The starting design is a nanobody of 124 residues, modelled against nitrogen regulatory protein P-II from Nitrosotenuis; the target chain used may be only one domain of that protein. Residues are numbered sequentially along each chain shown, not by an antibody scheme.

Target sequence: MKRVEAFFQFGKLESVVEAVENAGVGGLTVFYARGRGPAEREKIHTTRGTKLEEQFYNLIDCIVTIVEDDQVEKVIDAIKKNANSTSKGIITISDVNKIIKI

Starting design: QVQLVESGGGLVQAGDSLTLSCAASGRTYLIYSMGWFRQHPGKEREFVASIFIPEDITYYADSVKGRFTISRDDVKNMVYLQMNSLKPEDTAVYYCAADTTGDVITRVSDADYWGQGTQVTVSS

Predicted complex (target, then binder):
Amino acid sequence: MKRVEAFFQFGKLESVVEAVENAGVGGLTVFYARGRGPAEREKIHTTRGTKLEEQFYNLIDCIVTIVEDDQVEKVIDAIKKNANSTSKGIITISDVNKIIKI
Amino acid sequence: QVQLVESGGGLVQAGDSLTLSCAASGRTYLIYSMGWFRQHPGKEREFVASIFIPEDITYYADSVKGRFTISRDDVKNMVYLQMNSLKPEDTAVYYCAADTTGDVITRVSDADYWGQGTQVTVSS
């Protein structure tokens, strides 16, 4: 079993979740986070008295799912196709040695 | 993907209070914002109040500031509109709205999903 975590552009959650579910994933956890990465250093500047807007620049969408080893590539492809438009994100993959249901 | 059902509307007197409820169901984990709009007879829908969930920030139309309060219960997937000091001008159909694309809701075009509406009538 593998744990797949993805951190991607805010506002893409619906399309990413739909694609991951269509890839046959049984369940996933979603959450919001604040992130800071190299791609987020690009800002829009104005020289005519306009302040830089501090709104939701650092918000990112996050998903976690646990999948079988043979599902990992399908899940990665689903995330990449739906999350990657204008900003960079990451996908991390970890081994899961034991799962205990409660 | 998301269903919204309003409740709590009715007929009240000017100066009364009323609480509207909106129950969200389906894929509620996709919702970024929830809010309330209202439609007066013969008018377009107008913004009343909203909450941007990730930052827990609320927004209000000027006409309702200080009288109306929006709140949310995450466990129940409920959003509430507490309406105090009601006026005949508040008479409208009230609609619950939700955004699943990351927008703050302040305009009709910001909403992706709508409820069926609940009538509020304030008599003088």
């Amino acid at each position: 079993m593998k744990r797949v975590e993805a951190f991607f552009q805010f506002g893409k959650l619906e399309s990413v979740v739909e694609a991951v579910e269509n890839a046959g994933v049984g369940g996933l956890t979603v959450f919001y986070a604040r992130g800071r990465g190299p791609a987020e250093r690009e800002k829009i500047h104005t020289t005519r008295g306009t302040k830089l807007e501090e709104q939701f620049y650092n918000l990112i969408d996050c998903i976690v799912t646990i999948v079988e080893d043979d599902q990992v590539e399908k899940v990665i492809d689903a995330i990449k196709k739906n999350a990657n438009s204008t900003s960079k994100g990451i996908i991390t993959i970890s081994d899961v040695n034991k799962i205990i249901k409660i | 993907q998301v269903q919204l059902v309003e409740s709590g509307g009715g007929l009240v007197q000017a100066g009364d209070s009323l609480t509207l409820s909106c129950a969200a169901s389906g894929r509620t984990y996709l919702i970024y914002s929830m809010g309330w709009f209202r439609q007066h007879p013969g008018k377009e829908r107008e913004f009343v109040a909203s909450i941007f969930i990730p930052e827990d920030i609320t927004y209000y139309a000027d006409s309702v500031k200080g009288r109306f309060t929006i709140s949310r219960d995450d466990v129940k997937n409920m959003v509430y509109l507490q309406m105090n000091s009601l006026k005949p001008e508040d008479t409208a159909v009230y609609y619950c709205a939700a955004d699943t694309t990351g927008d703050v809701i302040t305009r009709v075009s910001d909403a992706d999903y709508w409820g069926q509406g609940t009538q509020v009538t304030v008599s003088s």

Everything here is a computation: none of these nanobodies was made or tested, and both the structures and the effects on binding are predictions.

In the model, the nanobody sits across a surface made from a target helix (L13, E14, V17, E18, E21), the loop leading into it (F10, G11, K12), strand residues V30, Y32, R34, L59 and D61, and a second helix carrying Q55 and F56. CDR1 covers most of the first helix. The binder's L30 lies against L13, E14 and V17, its Y29 against V30, and its R27 forms a salt bridge with E21. The binder's Y32 touches F10, G11, the target's own Y32 and D61, and its side chain hydrogen-bonds to D61 and to the backbone of G11 and L13. The backbone of the binder's I31 hydrogen-bonds to the target's Y32.

CDR2 covers the other side. There F52 rests on F10, F56 and L59, P54 on F10, Y32 and L59, and E55 pairs with R34 while touching F56 and L59. CDR3 adds hydrogen bonds from T100 and Y113 to E14, and the framework residue Q1 hydrogen-bonds to E18.

The first mutant carried two substitutions, L to F at position 30 and E to Y at position 55. Together they were predicted to be damaging, so the starting design remained the best design so far. L30 had covered L13, E14 and V17, while E55 had paired with R34 beside F56 and L59. Neither new side chain was placed reliably. Tyrosine has no negative charge to offer R34, which probably contributed, but the effect of F30 cannot be separated from it.

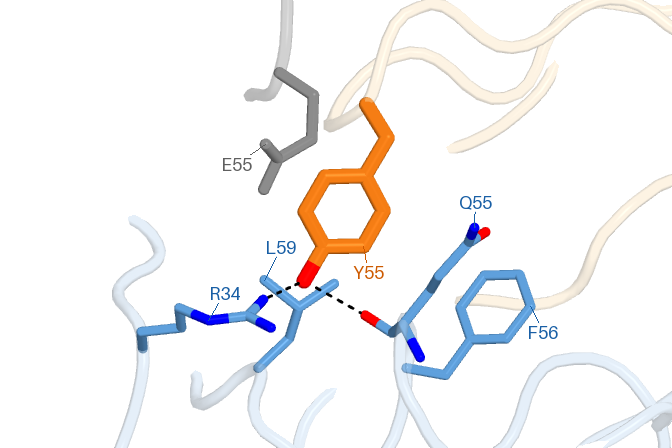
Close-up of E55Y, with the old side chain in gray, the new one in orange and target residues R34, Q55, F56 and L59 in blue. The close-ups each come from a single predicted structure, whose polar contacts are dashed; the description keeps to bonds found in a majority of the models.

The next mutant combined P to F at position 54 with E to Q at position 55. It ranked worse in the predictions, and the best design so far was unchanged. P54 had lain against F10, Y32 and L59, next to the E55–R34 salt bridge. The model gave no dependable position for either replacement. Glutamine is close to glutamate in size but neutral, so the lost charge is a likely part of the cost; the share due to F54 is unknown.

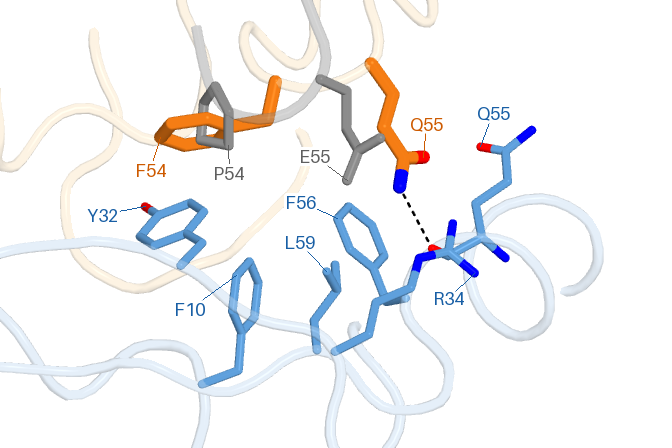
Close-up of P54F and E55Q with target residues F10, Y32, R34, Q55, F56 and L59.

In CDR3, T was changed to L at position 101 and G to F at position 102. Predicted affinity fell by a large margin, and the pair was not carried forward. The original residues had made only slight contact, T101 with G11 and G102 with F10 and G11. The new side chains could not be placed with confidence. Both are much bulkier than what they replaced, and a lack of room beside the loop may be the reason.

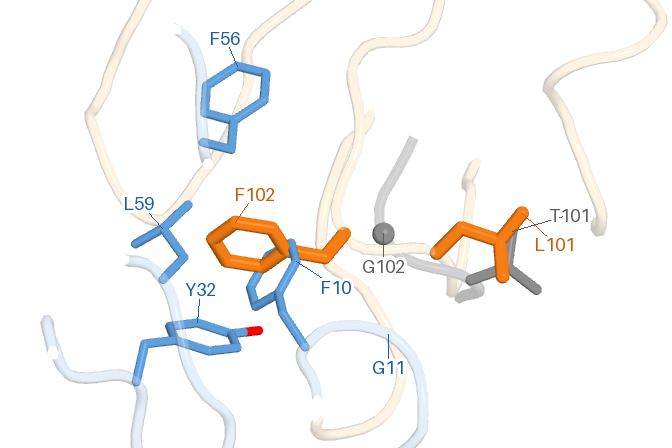
Close-up of T101L and G102F, laid onto the earlier design's pose, with target residues F10, G11, Y32, F56 and L59.

Another mutant took L to V at position 30 and F to Y at position 52. It was predicted to bind far worse, leaving the best design so far in place. L30 had covered L13, E14 and V17, and F52 had rested on F10, F56 and L59. No trustworthy arrangement emerged for V30 or Y52. Tyrosine adds a polar hydroxyl to a ring that had nonpolar neighbors, which may have hurt, though the pair does not show which change mattered more.

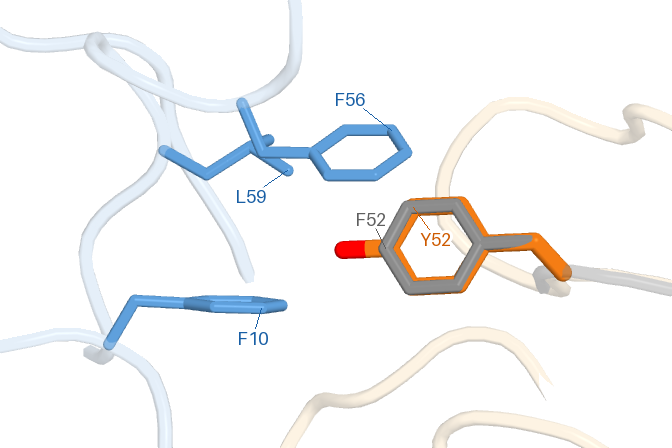
Close-up of F52Y, laid onto the earlier design's pose, with target residues F10, F56 and L59.

Position 52 was then changed from F to D, along with E to Y at position 55. This mutant heavily underperformed in silico and was set aside. F52 had supplied an aromatic surface to F10, F56 and L59, and E55 the negative charge facing R34. The modelled positions of both new residues were unreliable. A charged aspartate is poorly suited to a greasy patch, and tyrosine cannot replace the salt bridge; either could have contributed.

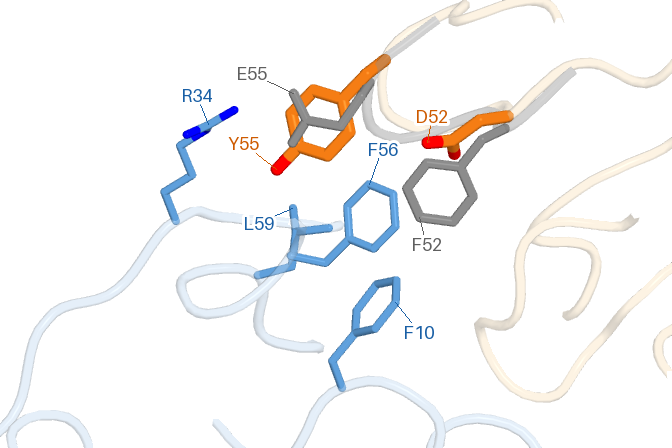
Close-up of F52D and E55Y, laid onto the earlier design's pose, with target residues F10, R34, F56 and L59.

The following mutant carried Y to I at position 32 and F to Y at position 52. The predicted loss was again large, and the best design so far stood. The binder's Y32 had touched F10, G11, Y32 and D61 while hydrogen-bonding to D61 and to the backbone of G11 and L13. The model was unsure where either new side chain belonged. Isoleucine has neither an aromatic ring nor a hydrogen-bonding group, so it could not keep that mixed role, but Y52 was changed at the same time.

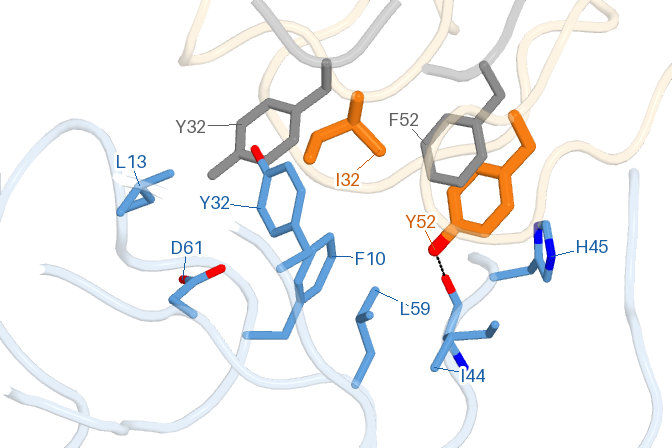
Close-up of Y32I and F52Y with target residues F10, L13, Y32, I44, H45, L59 and D61.

Next came Y to R at position 32 with V to M at position 104. The mutant was predicted to bind worse, and neither substitution was kept. The binder's Y32 had the same contacts as before, whereas V104 had no lasting contact with the target. Neither replacement gained a confident placement. Arginine can hydrogen-bond and carries a positive charge, but it lacks the aromatic ring; that loss is a plausible reason, with any effect of M104 unresolved.

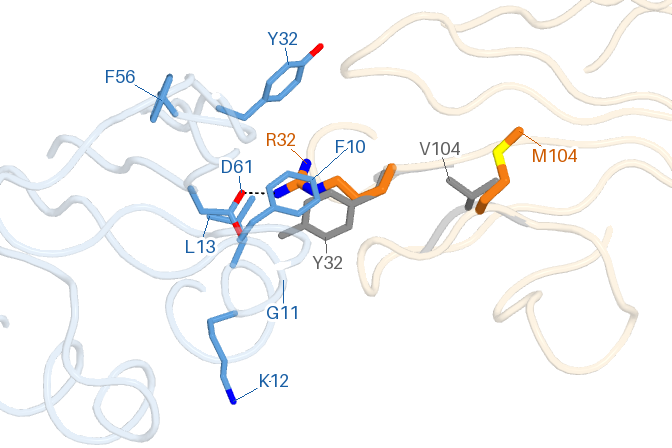
Close-up of Y32R and V104M with target residues F10, G11, K12, L13, Y32, F56 and D61.

Two neighbors in CDR1 were changed together, Y to L at position 29 and L to V at position 30. The pair was predicted to be strongly advantageous, and this mutant became the best design so far. L29 still lay against V30, and the binder's V30 still covered L13, E14 and V17. Around them, R27 gained contact with V17 and E18, and the binder's Y32 gained a hydrogen bond to the backbone of K12, while P54 lost its contact with L59. Leucine removes a polar hydroxyl from beside a nonpolar residue, which may help. V30 had appeared earlier in a much worse mutant, but alongside Y52, so that result did not condemn it.

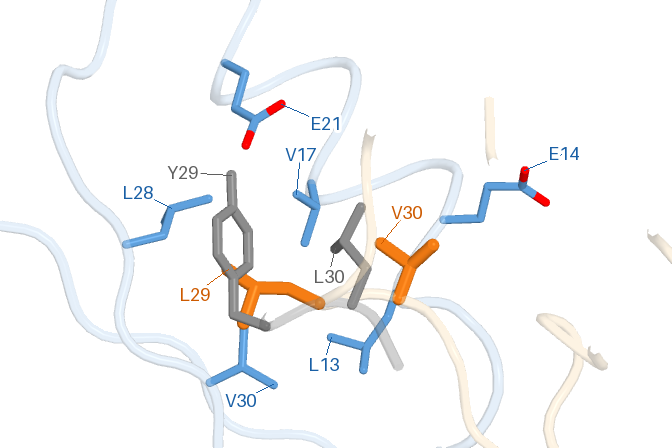
Close-up of Y29L and L30V with target residues L13, E14, V17, E21, L28 and V30.

From this new background, R was changed to Y at position 27 and Y to V at position 113. Predicted affinity dropped sharply, and the mutant was not carried forward. R27 had touched V17 and E18 and held the salt bridge with E21; Y113 had touched and hydrogen-bonded to E14. The replacements had no well-defined positions. Tyrosine lacks arginine's positive charge and valine's side chain cannot hydrogen-bond, so both edits probably weakened the match to an acidic helix.

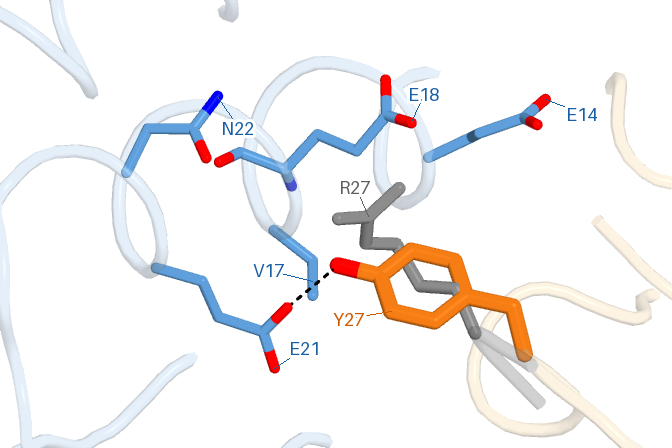
Close-up of R27Y with target residues E14, V17, E18, E21 and N22.

A further mutant took E to N at position 55 and V to T at position 104. It ranked worse by prediction, and the best design so far was retained. E55 had paired with R34 and touched F56; N55 made no steady contact. V104, now resting on L52 and F56, gave way to a threonine that hydrogen-bonded to K51 through both backbone and side chain. The binder's Y59 also lost its contact with L52. The new bonds evidently did not make up for the combined losses, of which the missing negative charge is the clearest.

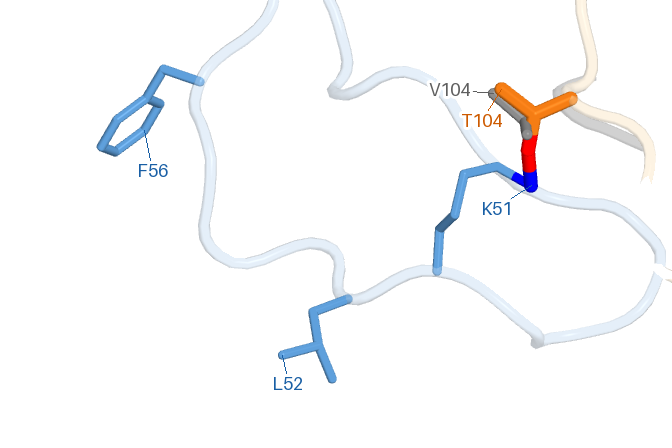
Close-up of V104T with target residues K51, L52 and F56.

Position 32 was changed again, Y to M, with T to Y at position 101. The mutant was predicted to be far worse than the best design so far, which stayed as it was. The binder's Y32 had been touching F10, G11, L13, Y32 and D61, with side-chain hydrogen bonds to D61 and the backbone of G11, K12 and L13. T101 had only brushed G11. Neither new residue was modelled with confidence. Methionine can fill space but has no aromatic ring or hydroxyl, a likely handicap here; the larger Y101 may have added to it.

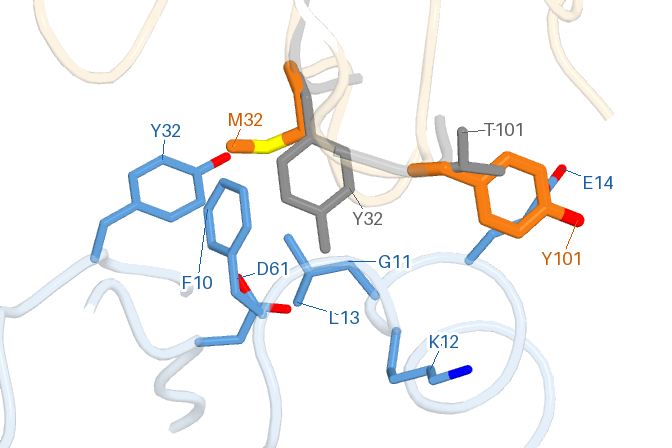
Close-up of Y32M and T101Y, laid onto the earlier design's pose, with target residues F10, G11, K12, L13, E14, Y32 and D61.

In CDR1, L became E at position 29 and V became A at position 30. These substitutions were predicted to be severely damaging together and were dropped. L29 had covered the target's V30, and the binder's V30 had covered L13, E14 and V17. The model could not settle either replacement. Glutamate brings a charge to a nonpolar contact and alanine offers less surface, so both changes plausibly weakened this patch.

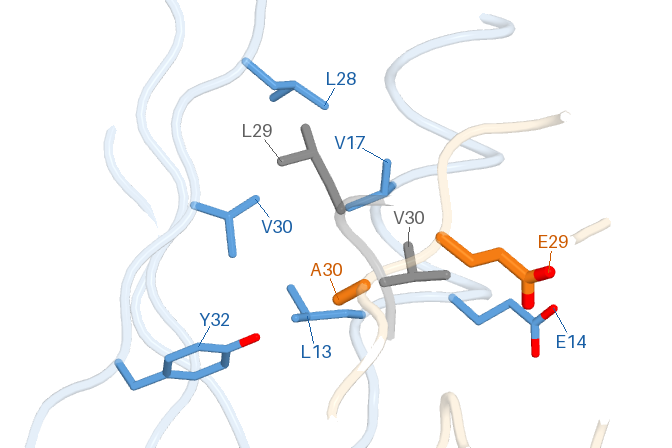
Close-up of L29E and V30A, laid onto the earlier design's pose, with target residues L13, E14, V17, V30, L28 and Y32.

Another mutant returned position 30 from V to L and changed T to G at position 101. It ranked far worse in silico, so V30 and T101 were kept. L30 touched the same L13, E14 and V17, and G101 still only grazed G11. The visible losses lay elsewhere: R27 from V17, Y59 from L52, and T100's packing against E14. Leucine's extra bulk may have disturbed the neighboring contacts, but those losses seem modest for so large a predicted drop.

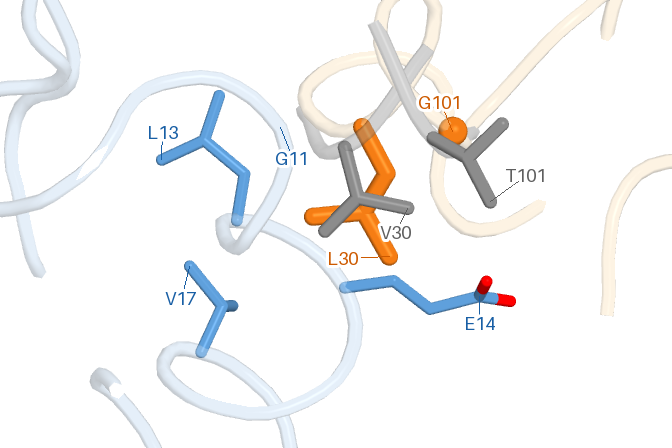
Close-up of V30L and T101G with target residues G11, L13, E14 and V17.

In CDR2, F was changed to M at position 52 and Y to Q at position 59. The predicted effect was strongly unfavorable, and the best design so far did not change. F52 had lain on F10, F56 and L59, and the binder's Y59 on L52. Both new side chains lacked a reliable pose. Methionine is nonpolar but not aromatic, and glutamine is polar where tyrosine had offered a ring, so losing aromatic surface is a reasonable explanation for the pair.

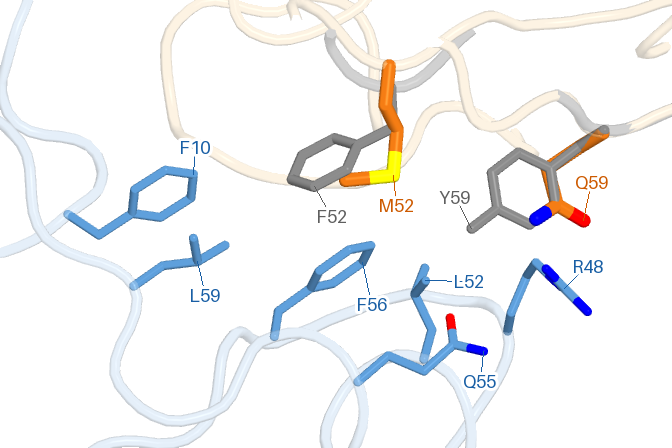
Close-up of F52M and Y59Q, laid onto the earlier design's pose, with target residues F10, R48, L52, Q55, F56 and L59.

The next CDR3 mutant carried T to S at position 101 and D to K at position 103. It was predicted to bind better, and it became the best design so far. S101 kept the faint contact with G11, while K103 lost the faint contact D103 had made with H45. These contacts do not explain the gain, and the two substitutions were not separated.

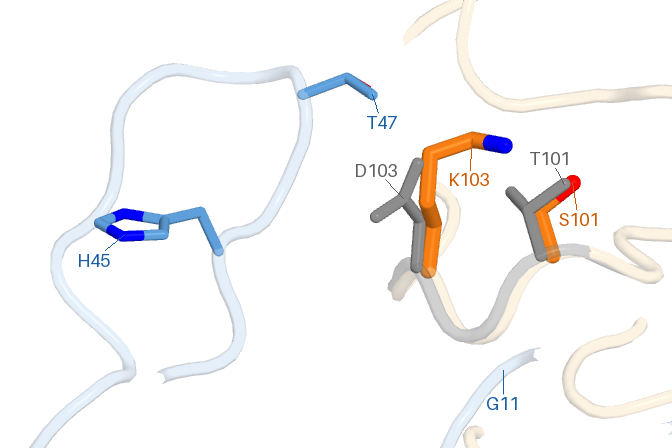
Close-up of T101S and D103K with target residues G11, H45 and T47.

One more mutant put L back at position 30 in place of V and changed E to L at position 55. Predicted affinity fell far below that of the best design so far, and neither edit was kept. L30 again covered L13, E14 and V17, and L55 touched Q55, F56 and L59. R27 gained a salt bridge with E18 but lost V17, and I57 lost F56. L55 kept nonpolar contact but gave up the bond to R34, suggesting that contact alone was not enough there.

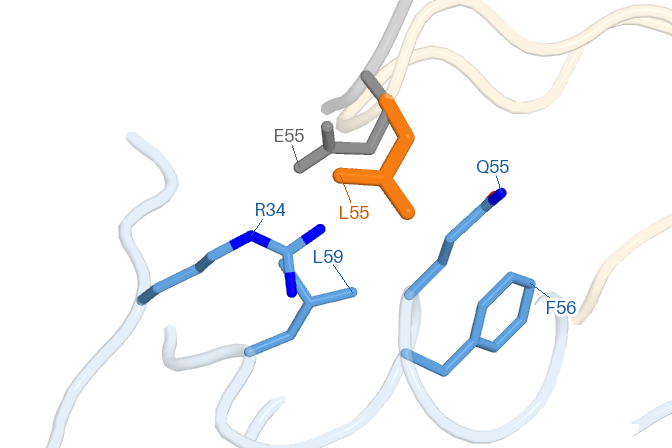
Close-up of E55L with target residues R34, Q55, F56 and L59.

The overall best is therefore the mutant with L29, V30, S101 and K103, predicted to bind far better than the starting design.

Final design: QVQLVESGGGLVQAGDSLTLSCAASGRTLVIYSMGWFRQHPGKEREFVASIFIPEDITYYADSVKGRFTISRDDVKNMVYLQMNSLKPEDTAVYYCAADTSGKVITRVSDADYWGQGTQVTVSS

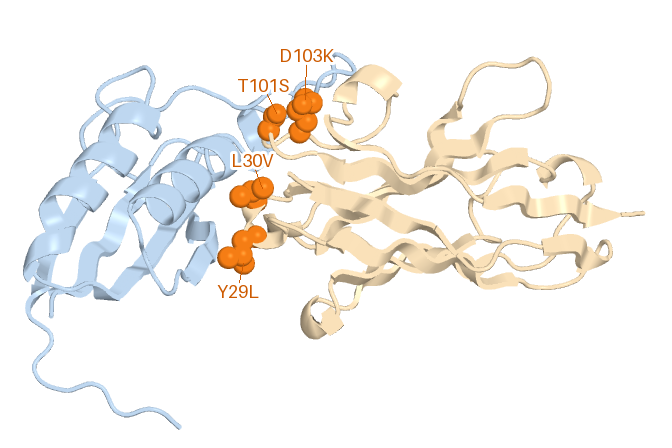
The whole final complex, with the target in pale blue, the binder in pale orange and the side chains that differ from the start as orange spheres.

The predictions favor a binder that matches three kinds of surface. Against the first helix, they favor a positive charge at position 27, facing E18 and E21, and compact nonpolar side chains at 29 and 30, with leucine and valine the best pair tried. Returning 30 to leucine ranked far worse both times, though always with a second edit. Y113 and T100 add hydrogen bonds to E14; Y113 was changed only alongside R27, and T100 was never changed.

At the center, position 32 favors tyrosine, which combines an aromatic ring with hydrogen bonds to D61 and the loop backbone. Isoleucine, methionine and arginine all ranked worse there. Position 52 favors phenylalanine against F10, F56 and L59; a hydroxyl, a charge or a flexible nonpolar chain each came with a large predicted loss. Position 55 favors glutamate opposite R34, since every neutral replacement ranked worse, whether polar or greasy. All these edits had partners, so the size of each effect remains uncertain.

Near G11, the predictions favor small residues at 101 and 102. Serine at 101 appeared in a better mutant and bulky residues in much worse ones, but glycine at 101 also accompanied a large loss, so smallness alone is no guarantee. Lysine at 103 is worth keeping with S101, although its contribution is unexplained. Above all, the predictions advise against removing the charges that face R34 and the acidic helix, or placing charge in the greasy patches between them.